# Fitting a nanobody to a DUF6916 protein

The surface this nanobody covers is a stretch of strands edged by loops, where exposed hydrophobic side chains sit among polar and charged ones. It belongs to our target, a DUF6916 domain-containing protein from Methylobacterium.

Target: MTLSLGTLSAALFSPLVGEECRLGSPDHTAVAVTLAQCREYPRSTIPGSARTAFSLIFTCPEDTVGGFTGGPCVLTHPTLAEIEPFHVERILAVGYPAGTVALQALFN

Starting nanobody: QVQLQESGGGLVQAGGSLRLSCAVSGIIVSGSPTYWYRQAPGKQRELVAIITRRGDPFYADSAKGRFTISRDNTKNTVYLQMDNLKPEDTAVYYCNAFHVHEFYWGQGTQVTVSS

Co-folded model of the target and the binder:
Amino acid sequence: MTLSLGTLSAALFSPLVGEECRLGSPDHTAVAVTLAQCREYPRSTIPGSARTAFSLIFTCPEDTVGGFTGGPCVLTHPTLAEIEPFHVERILAVGYPAGTVALQALFN
Amino acid sequence: QVQLQESGGGLVQAGGSLRLSCAVSGIIVSGSPTYWYRQAPGKQRELVAIITRRGDPFYADSAKGRFTISRDNTKNTVYLQMDNLKPEDTAVYYCNAFHVHEFYWGQGTQVTVSS
């Protein structure tokens, strides 16, 4: 069963913070990343939403993703059900060690 | 204060076109990604289009080939050009930005496509 993006919540991911996941495009080889952060934004969640807005930050060594800057990605982990592809964007790696790539997914 | 204000919605016949605008104040629009979402009554909010900080567009499958997202940095505004509209495009359309660890939403603009 494939989970749709509108039904995801931070609770699905918060137990996985610190764990290795695989992140890739639908047709390309997945690469190892760490789920570094899962953060909720209750004050900026649109009223009436069934889901509290949240973000995920993935990290990996600089060599891992080449020139990737953003696009649809597929996240996998042995404990997760299949999830629809979602947009991931490379961001500045503020607060992470030198040589780290930070990748952000937003669920609003 | 960050504010997003959508406009350009309305009633249009199937096959027609609309151009939505998202006027942004309080942040520089090219400093963060901007999203268009839509929500029909009784349905989950769904992504329509993204324009990245660099200006690269991405589209949901339902929007590809019919909708175009763009940005005018001098007016601090993001646009969604919607062509060949279908009744299933009827929804409230929202722009959304994420900046400095917060989401910012507009109030939404209604698009109604009659058959």

All structures and outcomes here are computed rather than measured, so real binding may differ. Numbering is sequential along each chain, with no antibody scheme.

Initially, the binder's CDR1 loop meets target Glu89 and Leu106, CDR2 lies near target Thr69 and His87, and CDR3 covers target Tyr41, Ser44 and Asn108. Each mutant is built on the best design so far, the incumbent, and replaces it only by outranking it.

## H101W

Where is H101W predicted to land relative to the incumbent?

Result: Below it. In CDR3, His101 rests against target Arg39. Tryptophan may be too bulky here, though the mutant has no reliable placement to confirm this.

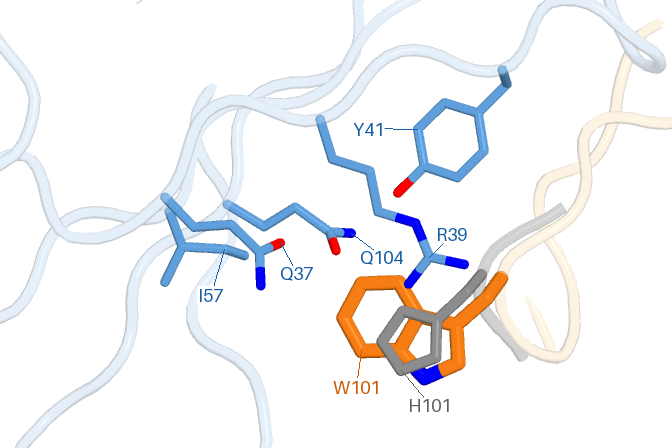
H101W near target Arg39 and Tyr41, with the old side chain gray, the new one orange and target residues blue. These views use one predicted model apiece and draw its polar contacts as dashes; only those that persist from model to model count as bonds in the text.

## F98Y

Is F98Y a stronger predicted binder than the incumbent?

Result: No, weaker. CDR3's Phe98 lies against target Tyr41, Gln104 and Leu106. The mutant's pose is uncertain, but burying an added hydroxyl could be costly.

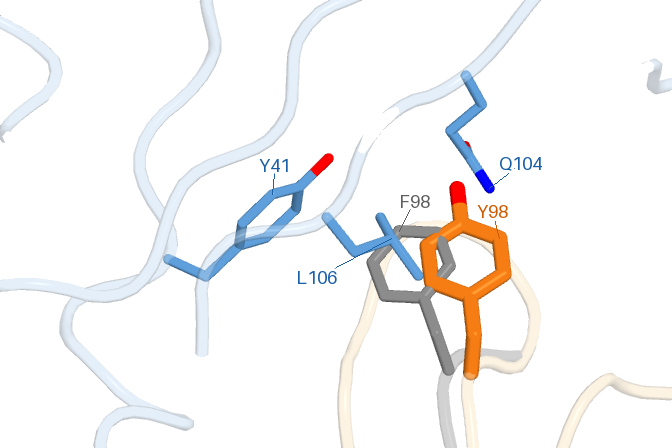
F98Y laid onto the incumbent's pose, beside target Tyr41, Gln104 and Leu106.

## F103W

Would F103W help or hurt the modelled interaction?

Result: Hurt. CDR3's Phe103 nestles among target Tyr41, Ser44, Ala53, Phe54, Leu106 and Asn108. No convincing complex emerges with tryptophan, whose double ring may not fit.

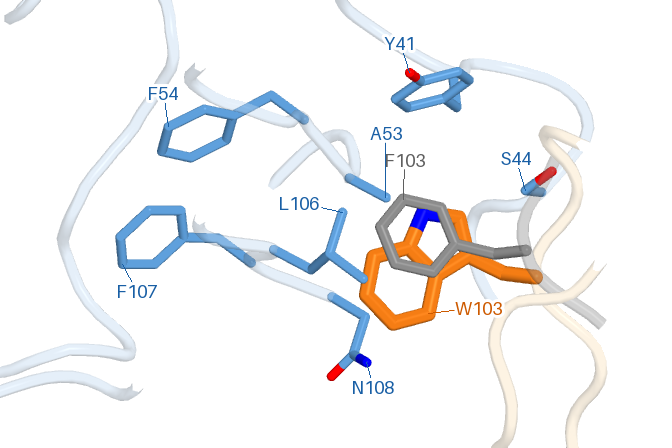
F103W among target Tyr41, Ala53 and Leu106.

## F103Q

Would F103Q be expected to make the binder better?

Result: Probably not; it looks worse. Flexible, polar glutamine presumably cannot reproduce the ring's packing in that same pocket, although its placement is unresolved.

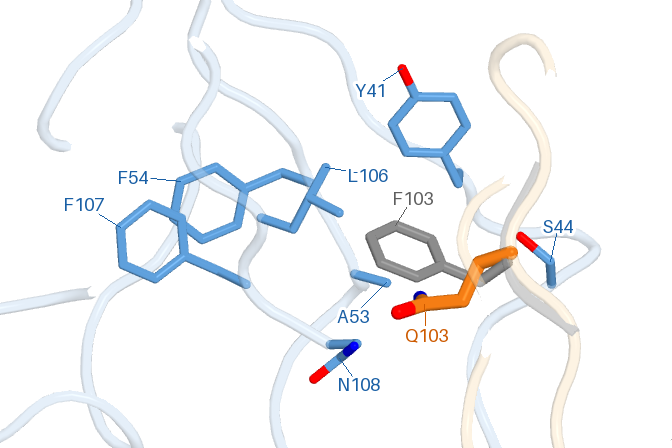
F103Q laid onto the incumbent's pose, among target Tyr41, Ala53 and Leu106.

## P33V

Does P33V give better predicted affinity than the incumbent has?

Result: Yes, better affinity, and it becomes the incumbent. In CDR1, proline touches target Glu89, whereas valine meets target Leu106, plausibly a better hydrophobic match. Binder Arg53 gains a salt bridge to target Glu89 and binder Tyr35 reaches target Asn108, while binder Phe98 leaves target Gln104.

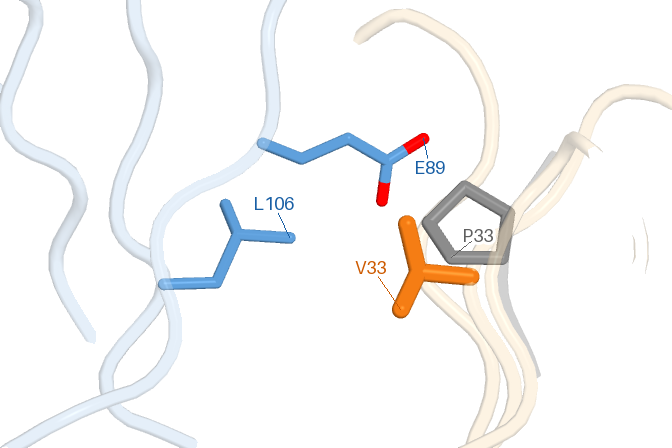
P33V beside target Glu89 and Leu106.

## T52R+N96S

Up, down or flat: where does T52R+N96S send predicted binding?

Result: Sharply down. CDR2's Thr52 touches target Glu89, and CDR3's Asn96 hydrogen-bonds to target Asn108. Arginine might crowd the first site or serine fall short of the second, but the pose is unreliable and neither is tested alone.

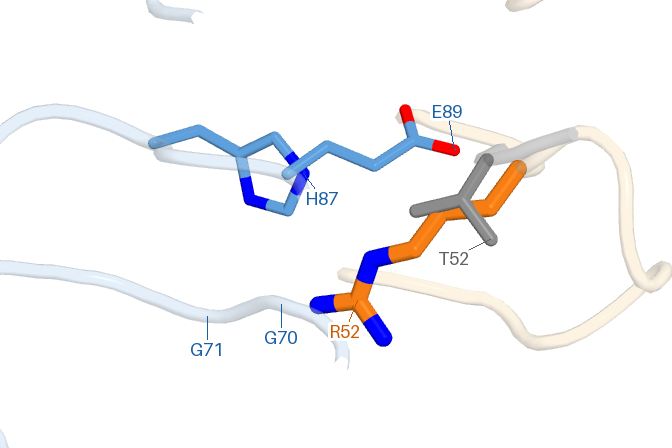
T52R beside target His87 and Glu89.

## Y35I

Where does Y35I land against the incumbent in the prediction?

Result: Below it. CDR1's Tyr35 spans target Leu106 and Asn108, while isoleucine only grazes Asn108. Lost packing may explain the drop in this design.

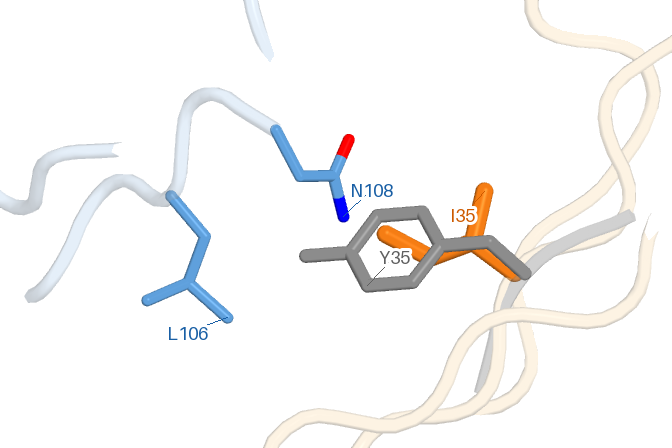
Y35I beside target Leu106 and Asn108.

## F58Y

Is F58Y expected to bind more strongly than the incumbent?

Result: No, about equally. In CDR2, either ring lies against target Gly71, Pro72 and His87. Tyrosine adds a hydrogen bond to the target's Gly70 backbone, perhaps just repaying the cost of taking its hydroxyl out of water.

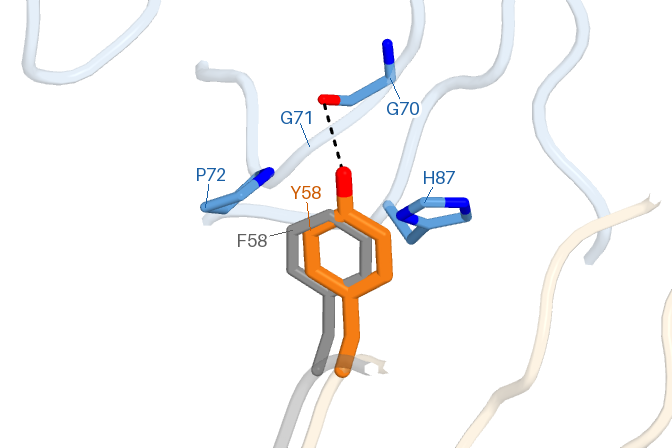
F58Y beside target Gly70, Pro72 and His87.

## T52D

Would T52D help or hurt the computed interaction?

Result: Help, so it is carried forward. Binder Asp52 still touches target Glu89 and adds target His87, while binder Arg54 gains a hydrogen bond to the target's Thr69 backbone. These gains apparently outweigh placing two negative charges close together.

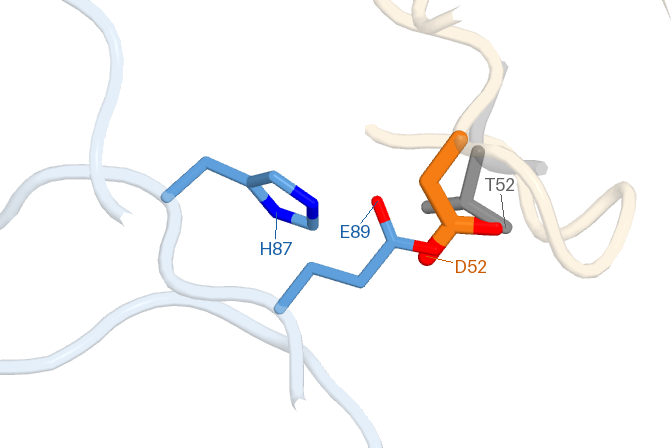
T52D beside target His87 and Glu89.

## D52N

Would D52N be predicted to improve the binder?

Result: Probably not; it looks worse. The neutral amide keeps target Glu89 but loses His87, and binder Arg54 loses its hydrogen bonds to target Thr69. Aspartate may help arrange CDR2 in this incumbent.

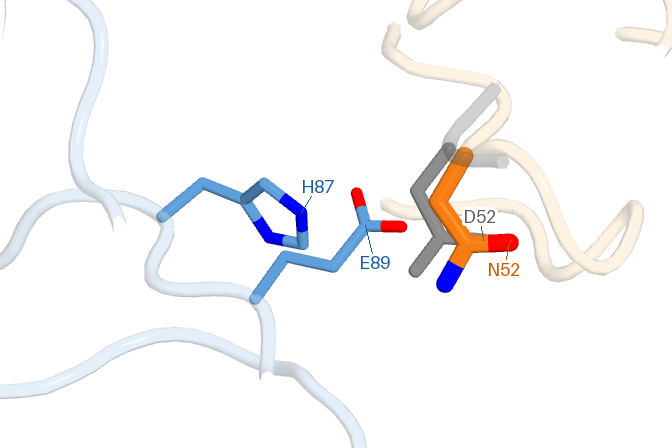
D52N beside target His87 and Glu89.

## E102I+F103S

Does E102I+F103S give better computed affinity?

Result: No, far poorer. CDR3 gives up both the Glu102 side chain that hydrogen-bonds to target Ser44 and the Phe103 ring, and no dependable pose remains. Earlier mutants make the ring the likelier cause, without proving it.

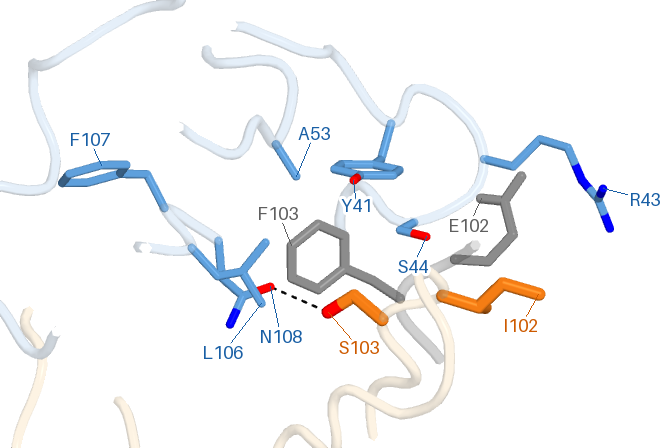
E102I+F103S near target Tyr41, Ser44 and Leu106.

## V33N+R53K

Up, down or flat: how does V33N+R53K affect modelled binding?

Result: Far down. Binder Val33 contacts target Leu106, while binder Arg53 pairs with target Glu89 and hydrogen-bonds to target Gln104. Asparagine is polar and lysine offers fewer hydrogen-bond donors, so either could be responsible; the mutant cannot be placed with confidence.

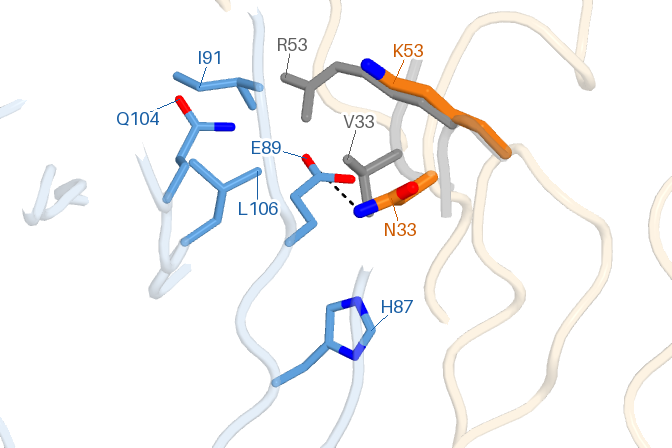
V33N+R53K near target Glu89, Gln104 and Leu106.

## D56R+H101D

Where is D56R+H101D expected to land relative to the incumbent?

Result: Above it, and both mutations are kept. In CDR2, Asp56 has no lasting contact, whereas the longer arginine hydrogen-bonds to target Thr69 and lies against target Gly70. In CDR3, His101 by now only brushes target Tyr41, whereas aspartate forms a salt bridge with target Arg39. Binder Arg54 also trades a hydrogen bond to target Thr69 for backbone-mediated ones with target Glu89 and Arg90. Either mutation, or both, may supply the gain.

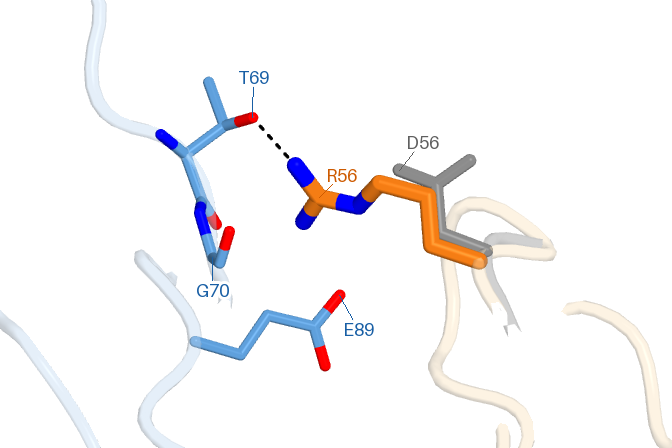
D56R beside target Thr69, Gly70 and Glu89.

## E102M+F103T

Is E102M+F103T a stronger predicted binder?

Result: No, much weaker. Binder Met102 exchanges glutamate's now faint contact with target Ser44 for packing against target Pro42. Binder Thr103 merely skims the pocket and loses target Tyr41 and Leu106, a plausible cause that this pair cannot isolate.

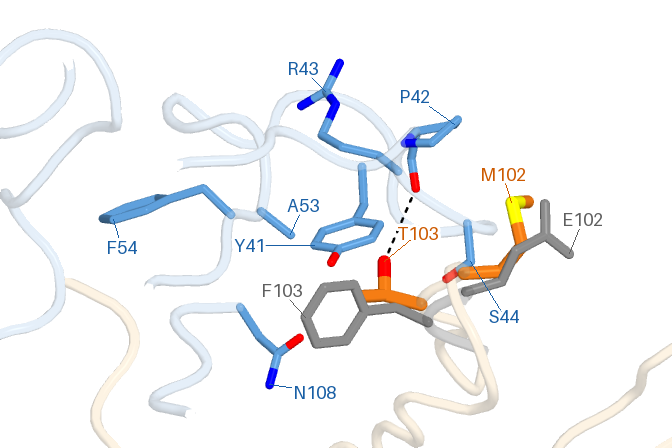
E102M+F103T near target Tyr41, Pro42 and Ser44.

## F103L

Would F103L help or hurt the predicted interaction?

Result: Hurt, badly. Leucine keeps target Tyr41 and Leu106 but loses Ser44, Ala53 and Asn108, and binder Val33 slips off target Leu106. Hydrophobicity alone seems insufficient without phenylalanine's flat shape and reach.

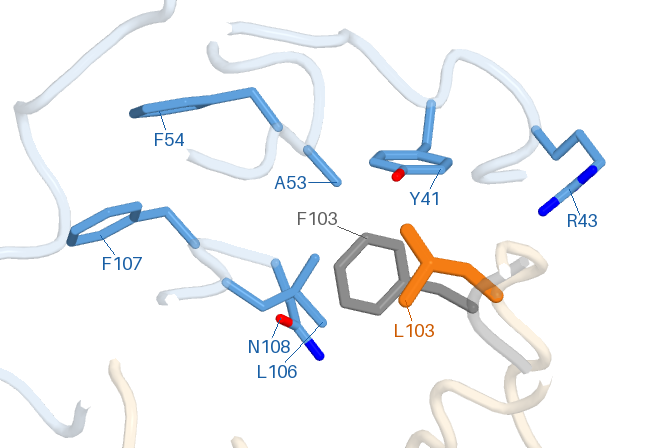
F103L among target Tyr41, Ala53 and Leu106.

## F58Y+E102D

Would F58Y+E102D make the modelled binder better?

Result: Probably not; it looks unchanged. Binder Tyr58 extends its packing beyond target Pro72 and hydrogen-bonds to the target's Gly70 backbone, while binder Asp102 bonds to target Ser44. Losses may offset this: binder Asp52, Asp101 and Phe103 give up polar links to target His87, Arg39 and Ser44, respectively.

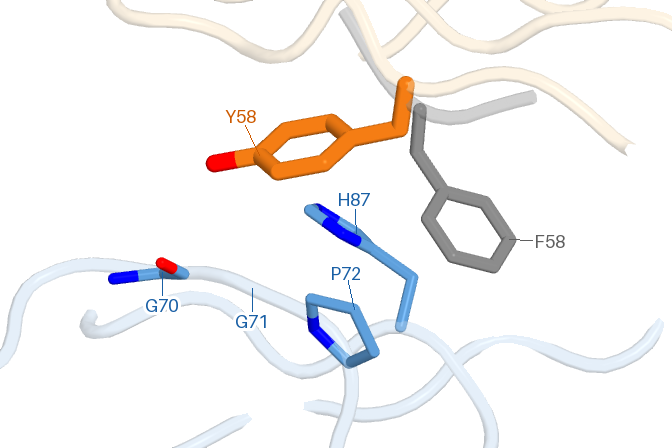
F58Y near target Gly70, Pro72 and His87.

## Y35L+D52N

Does Y35L+D52N give better predicted affinity?

Result: No, about equal. Binder Tyr35 now rests only on target Asn108, which leucine brushes, and binder Asn52 preserves aspartate's hydrogen bond to target His87. That retained contact, with less repulsion from target Glu89, may explain why D52N is tolerated this time, even as binder Arg56 loosens from target Thr69.

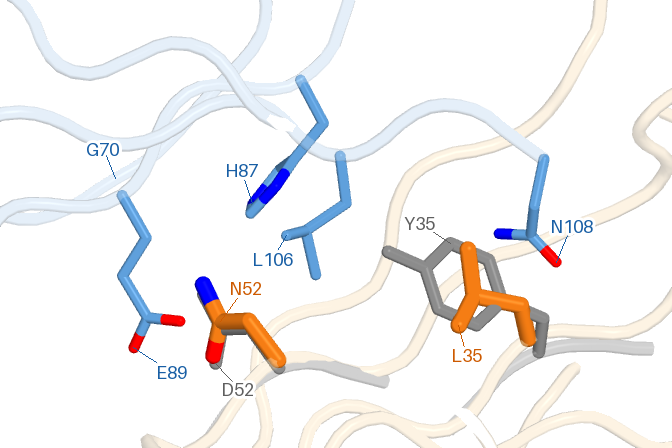
Y35L+D52N near target His87, Glu89 and Asn108.

## E102D

Up, down or flat: what does E102D alone do to computed binding?

Result: Flat. Aspartate turns a glancing contact with target Ser44 into a hydrogen bond, but the binder's Phe103 backbone loses its own bond to that serine. Binder Asp101 also loses its salt bridge to target Arg39, so the changes may cancel.

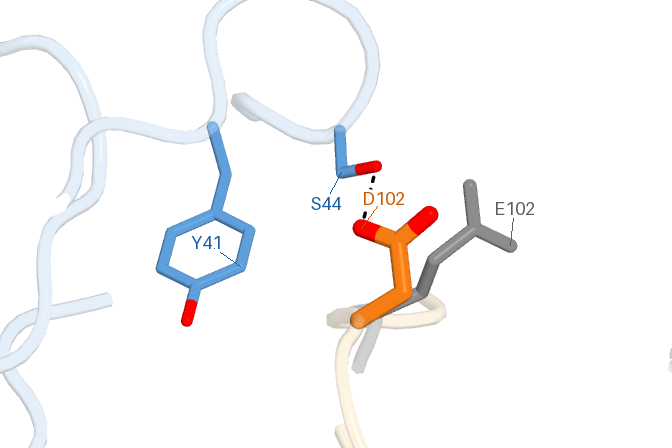
E102D beside target Tyr41 and Ser44.

## V33A

Where is V33A predicted to land against the incumbent?

Result: Below it. Alanine loses target Leu106 and scarcely reaches target Glu89, while binder Tyr35 and Asp52 release target Asn108 and His87, respectively. A lone methyl group seems too small to replace valine.

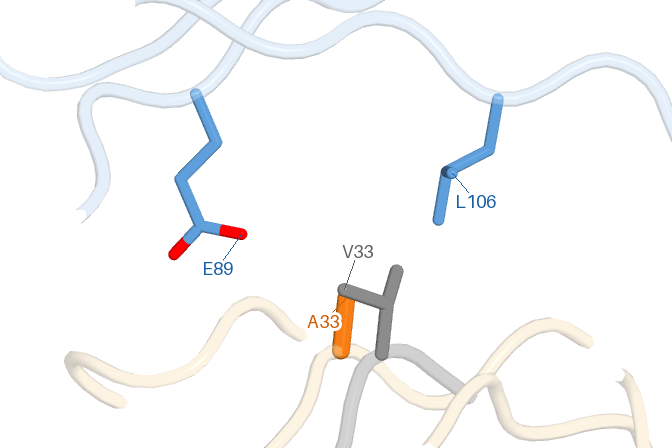
V33A beside target Glu89 and Leu106.

## What this target wants

The best design carries P33V+T52D+D56R+H101D. It is predicted to bind far better than the start, with moderate confidence in its interface.

Final nanobody: QVQLQESGGGLVQAGGSLRLSCAVSGIIVSGSVTYWYRQAPGKQRELVAIIDRRGRPFYADSAKGRFTISRDNTKNTVYLQMDNLKPEDTAVYYCNAFHVDEFYWGQGTQVTVSS

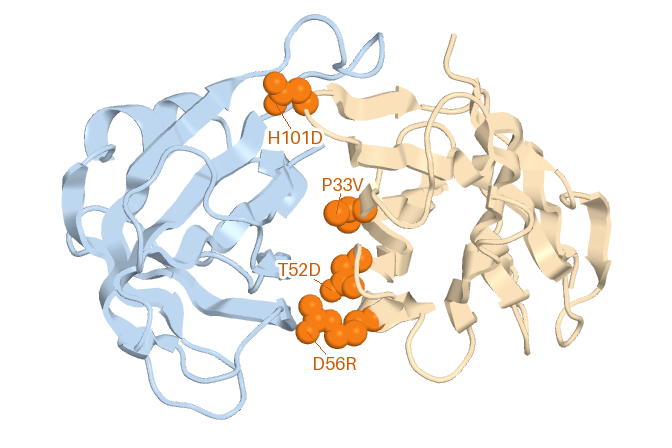
The final complex, with the target pale blue, the binder pale orange and side chains that differ from the start as orange spheres.

The predictions favor phenylalanine at binder position 103, in the pocket around target Tyr41, Ala53 and Leu106; larger, aliphatic and polar replacements all fare worse. Against that same leucine, they prefer phenylalanine to tyrosine at binder position 98, and valine to proline or alanine at 33.

Around this core, they favor charged binder side chains: Asp52 by target His87, Arg53 and Arg54 at target Glu89, Arg56 at target Thr69, and Asp101 at target Arg39. Of these, only Asp52 is tested alone, and its edge over asparagine appears to depend on context. The best design also retains binder Tyr35, Tyr37, Asn96 and Trp105 around target Asn108.

The predictions argue against tryptophan at binder position 101 and isoleucine at 35. They also discourage counting on a hydrogen bond alone: binder Tyr58 and Asp102 each make a new one without improving predicted binding.